# Reading a minibinder interface, replacement by replacement

An arginine sits on a loop of the target, a nucleotidyltransferase family protein from Gammaproteobacteria, where it meets both the backbone and the side chains of a 94-residue minibinder. Every structure and binding effect described here is predicted by computation, and none has been measured in a laboratory.

Target sequence: MLLNNNDKQTILDILDNDIKNNVELWAFGSRVNNRAHSGSDLDLVIKTKDDKPLDFKEFVDFKESLRESNIPFLVDVMDWNRIPESFKDNIKQQYEVLK

Starting binder: NEEYFEPIKIDDDLTITLSMDDEHALLQFFQPAEGDPNKKIYVEVEAKKGGEEDEDGLEKVLPFIKPKYRSLFKKYANRLRSKGFALTFKAKVQ

This is the structural model for those sequences.
Amino acid sequence: MLLNNNDKQTILDILDNDIKNNVELWAFGSRVNNRAHSGSDLDLVIKTKDDKPLDFKEFVDFKESLRESNIPFLVDVMDWNRIPESFKDNIKQQYEVLK
Amino acid sequence: NEEYFEPIKIDDDLTITLSMDDEHALLQFFQPAEGDPNKKIYVEVEAKKGGEEDEDGLEKVLPFIKPKYRSLFKKYANRLRSKGFALTFKAKVQ
């Protein structure tokens, strides 16, 4: 996966600070499937362990905290429980667990 | 959940999600890409009170929405603006 350890740790620290629910964090898309360059978006999905959608304010705050961070590329974040099954099926083909 | 609206599904061709509270909204249009069943497209509108509007953002994402859904997308976006939100737009191919 094309993601350095400092950027990964920044993401995990923000996740722990902003998201109170018990979650997994998955990376997918170009940075996971060897089709990325250093400026490519990082695609993330948050998967709650209770299978309920995230608290909406927490989710929005997480997206905003990522934008305000020192990460030098766009980070797109989805809530697993708010995307269609066909999109989930694509993500399951190739992903990496960050948390 | 009071902040989450029921998804709207049209013919396995479009799913619309909307989440909203007093300060923020998130609107997403999920579509399969034309001509490739494994390629997925979503268009996202992020809405915030007191934010800055994304100049030409709607026009930049419209080509990613199938022509038959563009009027519907504009209707959702305009409704969010009428509630006092400033909108930003993005499109992603998955």
């Amino acid at each position: 996966m094309l993601l350095n350890n400092n950027d990964k740790q920044t993401i995990l620290d923000i996740l722990d600070n902003d998201i109170k629910n018990n979650v997994e964090l998955w990376a997918f898309g170009s940075r996971v499937n060897n089709r990325a360059h250093s400026g490519s978006d990082l695609d993330l999905v948050i998967k709650t362990k209770d299978d309920k959608p995230l608290d909406f304010k927490e989710f929005v705050d997480f997206k905003e905290s990522l934008r305000e961070s020192n990460i030098p590329f766009l980070v797109d974040v989805m809530d697993w429980n708010r995307i269609p099954e066909s999109f989930k099926d694509n993500i399951k083909q190739q992903y990496e667990v960050l948390k | 959940n009071e902040e989450y609206f029921e998804p709207i599904k049209i013919d396995d061709d479009l799913t619309i999600t909307l989440s909203m509270d007093d300060e923020h909204a998130l609107l997403q249009f999920f579509q399969p890409a034309e001509g490739d069943p494994n390629k997925k497209i979503y268009v996202e509108v992020e809405a915030k009170k007191g934010g800055e509007e994304d100049e030409d953002g709607l026009e930049k994402v419209l080509p990613f929405i199938k022509p038959k859904y563009r009027s519907l997308f504009k209707k959702y976006a305009n409704r969010l603006r009428s509630k006092g939100f400033a909108l930003t737009f993005k499109a992603k191919v998955q």

That arginine is R82. The target's site also offers two hydrophobic patches, F56/F59/V60 on a helix and M78/I83/P84/F87 around the loop, along with acidic D41, D43 and D76 and basic K63 and R67. The binder covers these with five strands and their adjoining loops. Each round makes replacements in the best design so far, called the reference. Replacements are always in the binder.

## Round 1: T17V/Y42R/K90R

The predicted affinity conferred by T17V/Y42R/K90R exceeds that of the starting design, and this variant becomes the reference. On strand 4, R42 gives up tyrosine's contact with target F87, keeps M78 and adds a salt bridge to D76. On strand 5, R90 retains lysine's bridge to D76 without its closeness to the target's positive K63. V17, on strand 2, settles against target R82. Better charge matching is a plausible explanation, though no replacement is isolated.

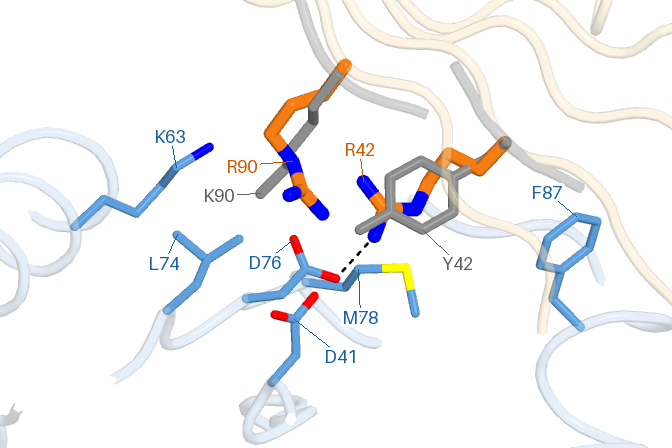
Y42R and K90R near target K63, D76 and M78, with old side chains gray, new ones orange and target residues blue. Dashes in these pictures mark polar contacts in a single prediction; the text goes by what most predictions agree on, which may be fewer bonds.

## Round 2: D22S/K40F/Q94H

With D22S/K40F/Q94H, predicted binding persists essentially unchanged, so the reference stays. F40 on strand 4 lies against target S86, F87 and N90, as lysine does. H94 on strand 5 firms up a glancing contact with target F87, while loop position 22 has no stable partner in either form.

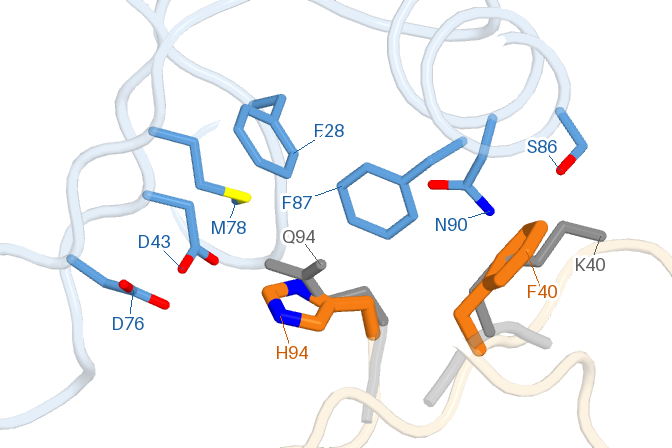
K40F and Q94H beside target S86, F87 and N90.

## Round 3: M20H/F30M/E46F

The M20H/F30M/E46F change seems, in the prediction, to hurt, and is dropped. M30 on strand 3 still meets target I83, P84 and F87, and position 20 still only grazes F56. On strand 4, F46 trades salt bridges with target K63 and R67 for contact with V60, which may be a poor exchange.

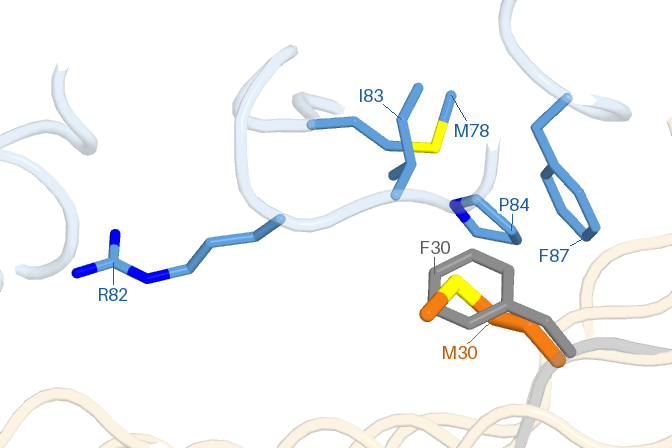
F30M beside target I83, P84 and F87.

## Round 4: Y4F/D21P/F30Y

Under Y4F/D21P/F30Y, interaction with the target is expected to be strongly disfavoured, and the reference stands. Position 4 on strand 1 loses target R82, and binder E46 loses its bridge to K63. P21 and Y30 keep their predecessors' partners. Proline may strain its loop, or tyrosine's hydroxyl may suit the hydrophobic patch poorly, but the contacts hardly explain so large a drop.

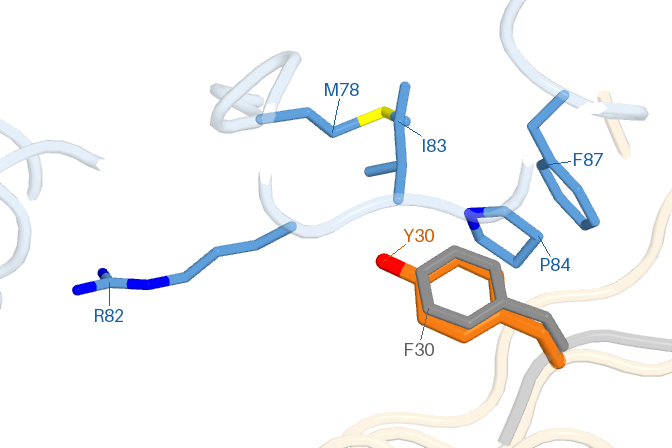
F30Y with target M78, I83, P84 and F87.

## Round 5: E3D/Q28E/E44M

Relative to the reference, E3D/Q28E/E44M weakens the modelled association and is discarded. M44 on strand 4 escapes glutamate's proximity to the negative target D76 but forfeits a salt bridge with K63, perhaps the greater effect. Position 3 still lacks a stable partner, and position 28 still only brushes target R82.

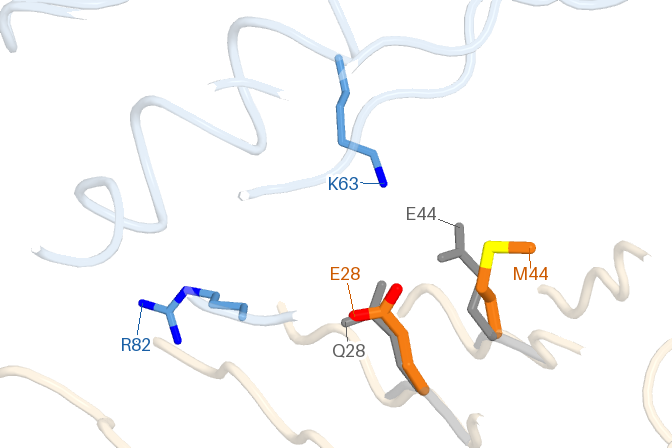
E44M and Q28E with target K63 and R82.

## Round 6: L26H/A86P/R90K

The computed affinity of L26H/A86P/R90K trails far behind that of the reference, which is retained. H26 on strand 3 sets a more polar group against target F56, and K90 bridges to target D41 in place of D76. Binder position 86 has no lasting target contact, but proline there removes a backbone hydrogen-bond donor and could distort strand 5.

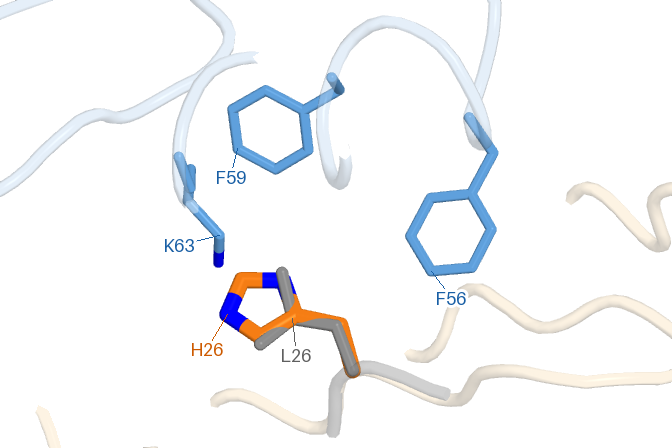
L26H near target F56, F59 and K63.

## Round 7: S19T/E46V/K92G

For S19T/E46V/K92G, predicted binding deteriorates sharply, and nothing is kept. T19 on strand 2 stays against target F56 but lacks serine's hydrogen bond to R82. V46 loses the bridges to target K63 and R67, and G92 on strand 5 loses those to D41 and D43. Removing charge pairs from both the basic and acidic regions probably contributes.

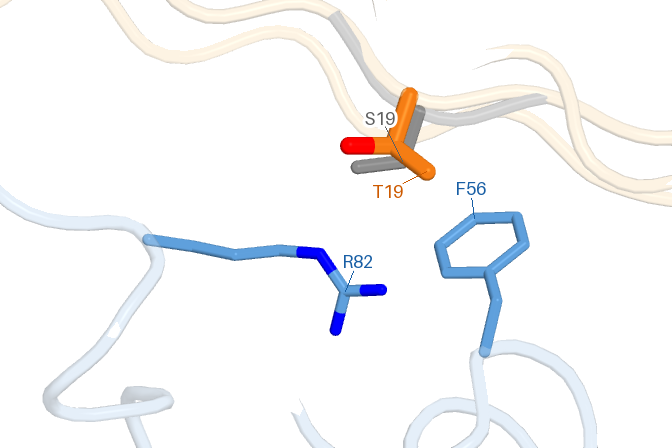
S19T with target F56 and R82.

## Round 8: S19V/F30T/E46W

The S19V/F30T/E46W change appears to hurt predicted binding badly and is set aside. The variant cannot be placed reliably on the target, so its contacts are unknown. The side chains it removes supply a hydrogen bond to target R82, packing around P84, and salt bridges with K63 and R67.

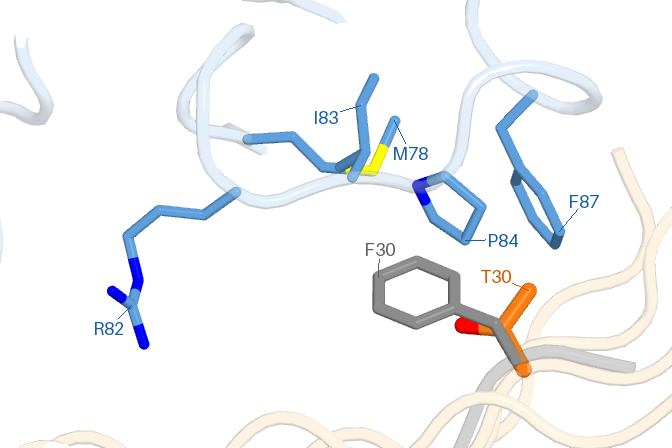
F30T laid onto the reference's pose, near target I83, P84 and F87.

## Round 9: P7M/K40F/Q94H

Under P7M/K40F/Q94H, interaction is predicted to be favoured, and this variant becomes the reference. Proline 7 on strand 1 has no stable target contact, whereas the longer, flexible methionine reaches R82, I83 and P84. F40 and H94 repeat their contacts from round 2, where they accompany D22S without a gain. That comparison points to M7 as the likely source of the improvement.

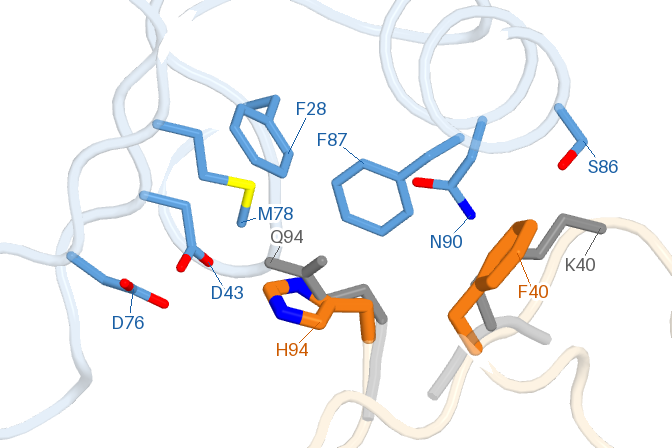
K40F and Q94H with target F28, S86, F87 and N90.

## Round 10: Q28E/F30I/K92F

Relative to the new reference, Q28E/F30I/K92F weakens the computed association and is dropped. I30 keeps target P84 but loses I83 and F87. F92 rests on target L74 and D76, yet a neutral ring cannot reproduce lysine's bridges to D41, D43 and D76. E28 remains peripheral.

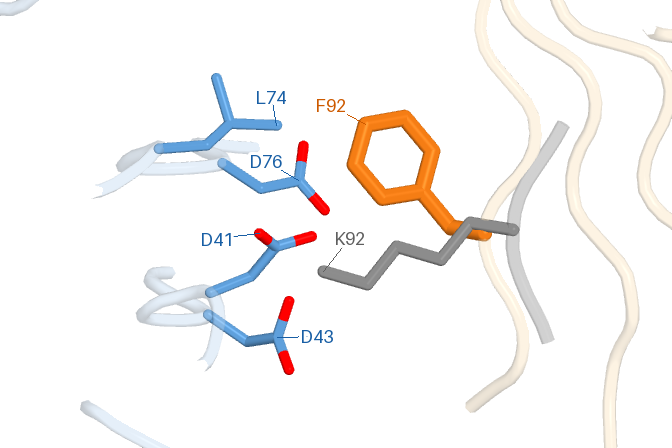
K92F among target D41, D43, L74 and D76.

## Round 11: A25F/E46L/K92Y

The expected affinity of A25F/E46L/K92Y trails that of the reference, which stays. L46 touches target V60 and Y92 touches D76, each at the expense of its salt bridges, while F25 on strand 3 finds no steady partner. Packing again seems a poor substitute for complementary charge.

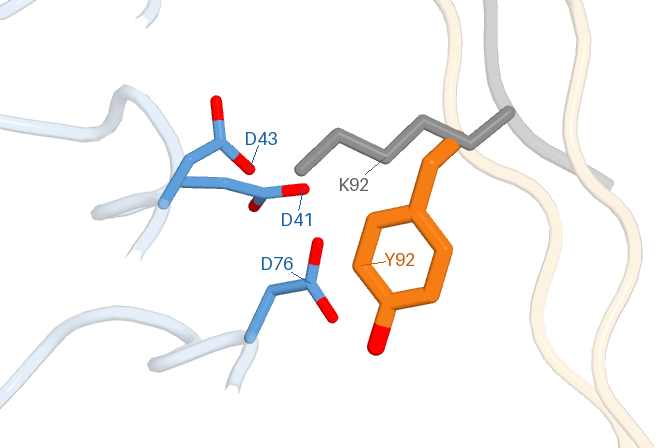
K92Y beside target D41, D43 and D76.

## Round 12: F30L/E44K/R90K

With F30L/E44K/R90K, modelled binding deteriorates, and the variant is discarded. L30 loses target I83. K44 gains a bridge to target D76 but sits near the positive K63, while binder residues 90 and 92 both lose D76, with K90 turning to D41. A new charge pair can evidently come with the loss of existing ones.

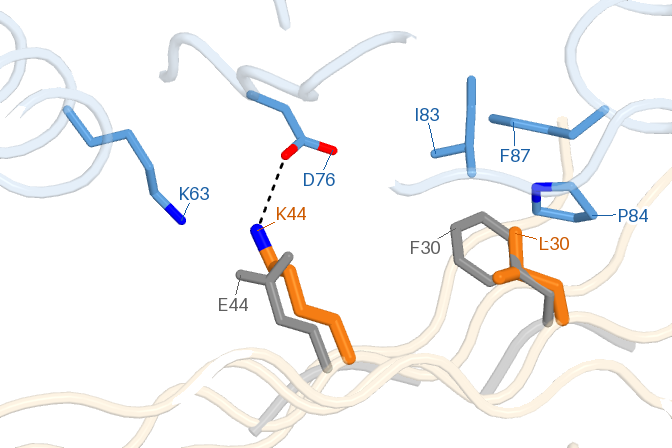
F30L and E44K with target K63, D76, I83, P84 and F87.

## Round 13: E3R/F30V/F40W

The E3R/F30V/F40W change is predicted to hurt greatly, so the reference holds. There, the binder's loop residue E3 bridges to target R82 and hydrogen-bonds to the backbone of F56; arginine does neither. The small V30 reaches only target P84. W40 preserves phenylalanine's partners, making the other replacements the likelier causes.

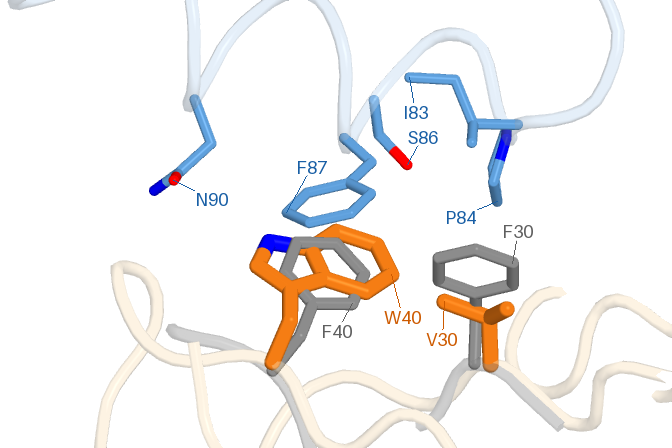
F40W and F30V near target I83, P84, S86, F87 and N90.

## Round 14: T15F/V17Q/H94M

Under T15F/V17Q/H94M, the computed interaction is largely unaffected, and the reference is kept. F15 on strand 2 extends from target P84 to R82 and I83, Q17 stays on R82, and M94 adds F28 and M78. Binder M7 meanwhile loses R82 and E3 loses its hydrogen bond, so gains and losses may cancel.

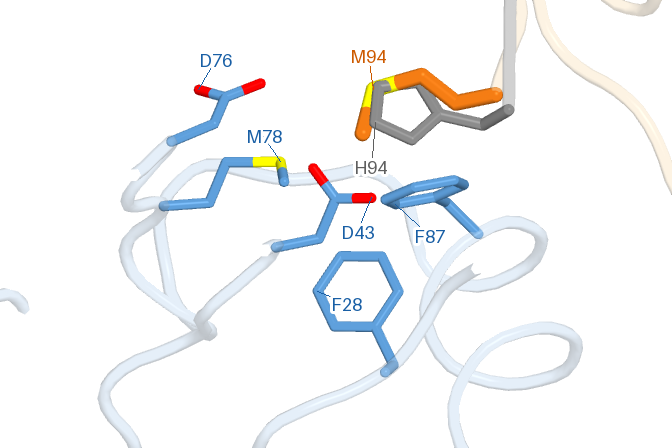
H94M beside target F28, M78 and F87.

## Round 15: E3Q/R42L/E46D

Relative to the reference, E3Q/R42L/E46D does not appreciably alter the predicted association and is not adopted. Q3 loses the bridge to target R82 but keeps F56 and turns a like-charge approach to D55 into a hydrogen bond. L42 gives up target D76, and the shorter D46 holds K63 without R67. The lost bridges appear dispensable in this combination.

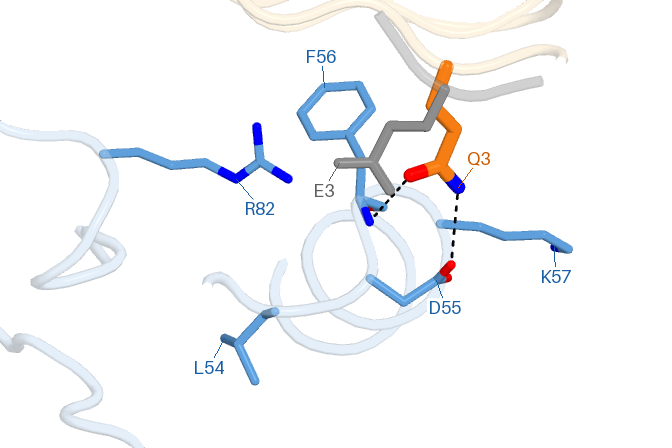
E3Q near target D55, F56 and R82.

## Round 16: E3R/F30T/F40H

The modelled affinity of E3R/F30T/F40H falls far below that of the reference, which stands. R3 disengages from the target, and T30 retains only P84. H40 forms hydrogen bonds with target S86 and N90, apparently too little compensation. As in round 13, a large loss accompanies charge reversal at position 3 and a small side chain at 30.

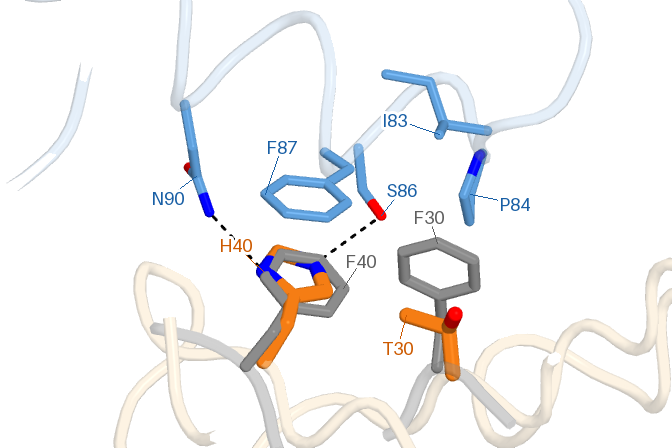
F40H and F30T with target P84, S86, F87 and N90.

## Round 17: S19K/K39R/E46L

For S19K/K39R/E46L, expected binding deteriorates, and nothing carries forward. K19 replaces a hydrogen bond to target R82 with a nearby positive charge, which is probably repulsive, and binder E3 loses both R82 and F56. L46 abandons target K63 and R67, while loop residue R39 makes no lasting contact.

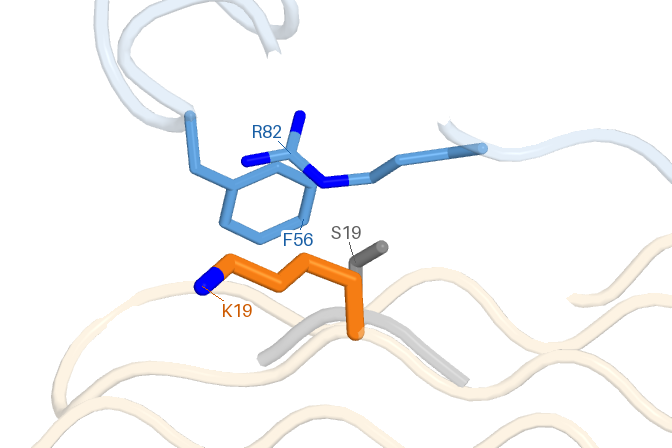
S19K beside target F56 and R82.

## Round 18: F5M/K39L/H94F

The F5M/K39L/H94F change seems to do little to predicted binding, leaving the reference in place. M5 on strand 1 adds target P53, and F94 adds F28, D43 and M78. L39 has no stable partner, and binder R42 loses M78. As in round 14, broader contact at position 94 comes without a net gain.

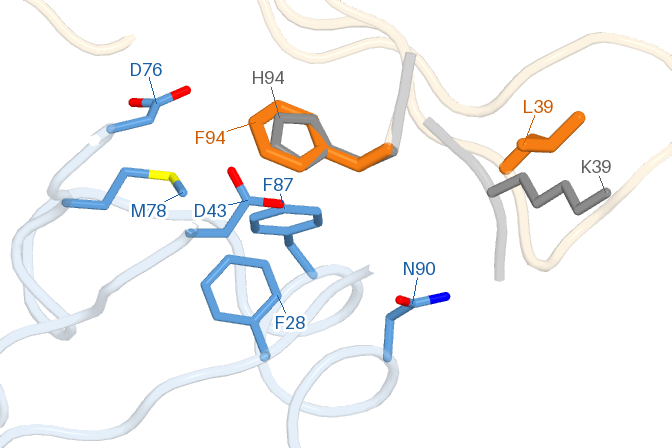
H94F and K39L with target F28, D43, M78, F87 and N90.

## Round 19: E3V/S19D/F30Y

Relative to the reference, E3V/S19D/F30Y weakens the predicted association and is dropped. D19 gains a salt bridge to target R82, but V3 loses R82 and F56. Y30 keeps phenylalanine's partners, yet binder E46 loses target K63, as it does alongside F30Y in round 4. These losses may outweigh the new bridge.

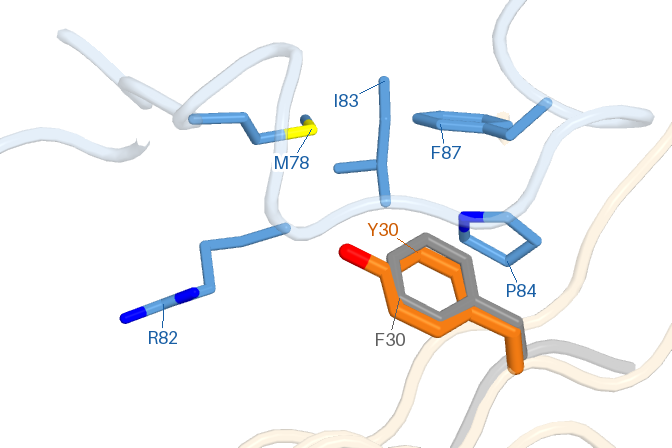
F30Y near target R82, I83, P84 and F87.

## The final design and what the target wants

The best design comes from round 9 and carries P7M/T17V/K40F/Y42R/K90R/Q94H. It is predicted to bind far better than the start, with a confidently modelled interface.

Final binder: NEEYFEMIKIDDDLTIVLSMDDEHALLQFFQPAEGDPNKFIRVEVEAKKGGEEDEDGLEKVLPFIKPKYRSLFKKYANRLRSKGFALTFRAKVH

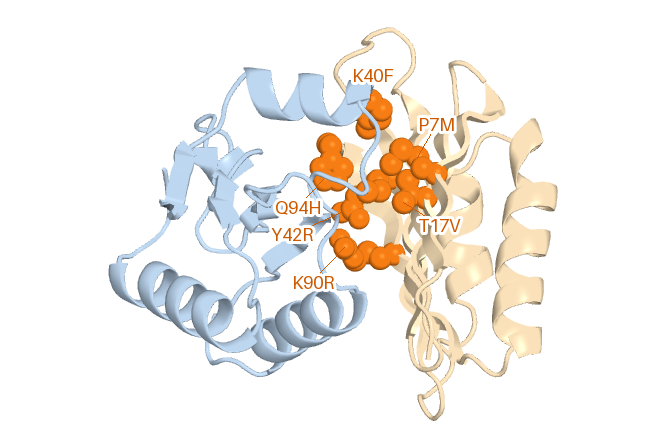
The final complex, with the target pale blue, the binder pale orange and side chains that differ from the start as orange spheres.

The predictions favour hydrophobic cover over target R82, I83, P84 and F87, supplied by methionine at binder position 7 and phenylalanine at 30. Every variant replacing F30 fares worse, especially those with valine or threonine, although other replacements always accompany them. Around target F56 and R82, the favoured designs keep leucine at binder position 26, serine at 19, and glutamate or glutamine at 3.

They also favour matched charges: an acidic residue at binder position 46 for target K63, arginine at 90 for D76, and lysine at 92 for the D41/D43/D76 cluster. Binder positions 40, 42 and 94 appear more tolerant. On this evidence, avoid exchanging the charges at 46 and 92 for hydrophobic bulk, placing positive residues at 3 or 19 near target R82, or shrinking the side chain at 30.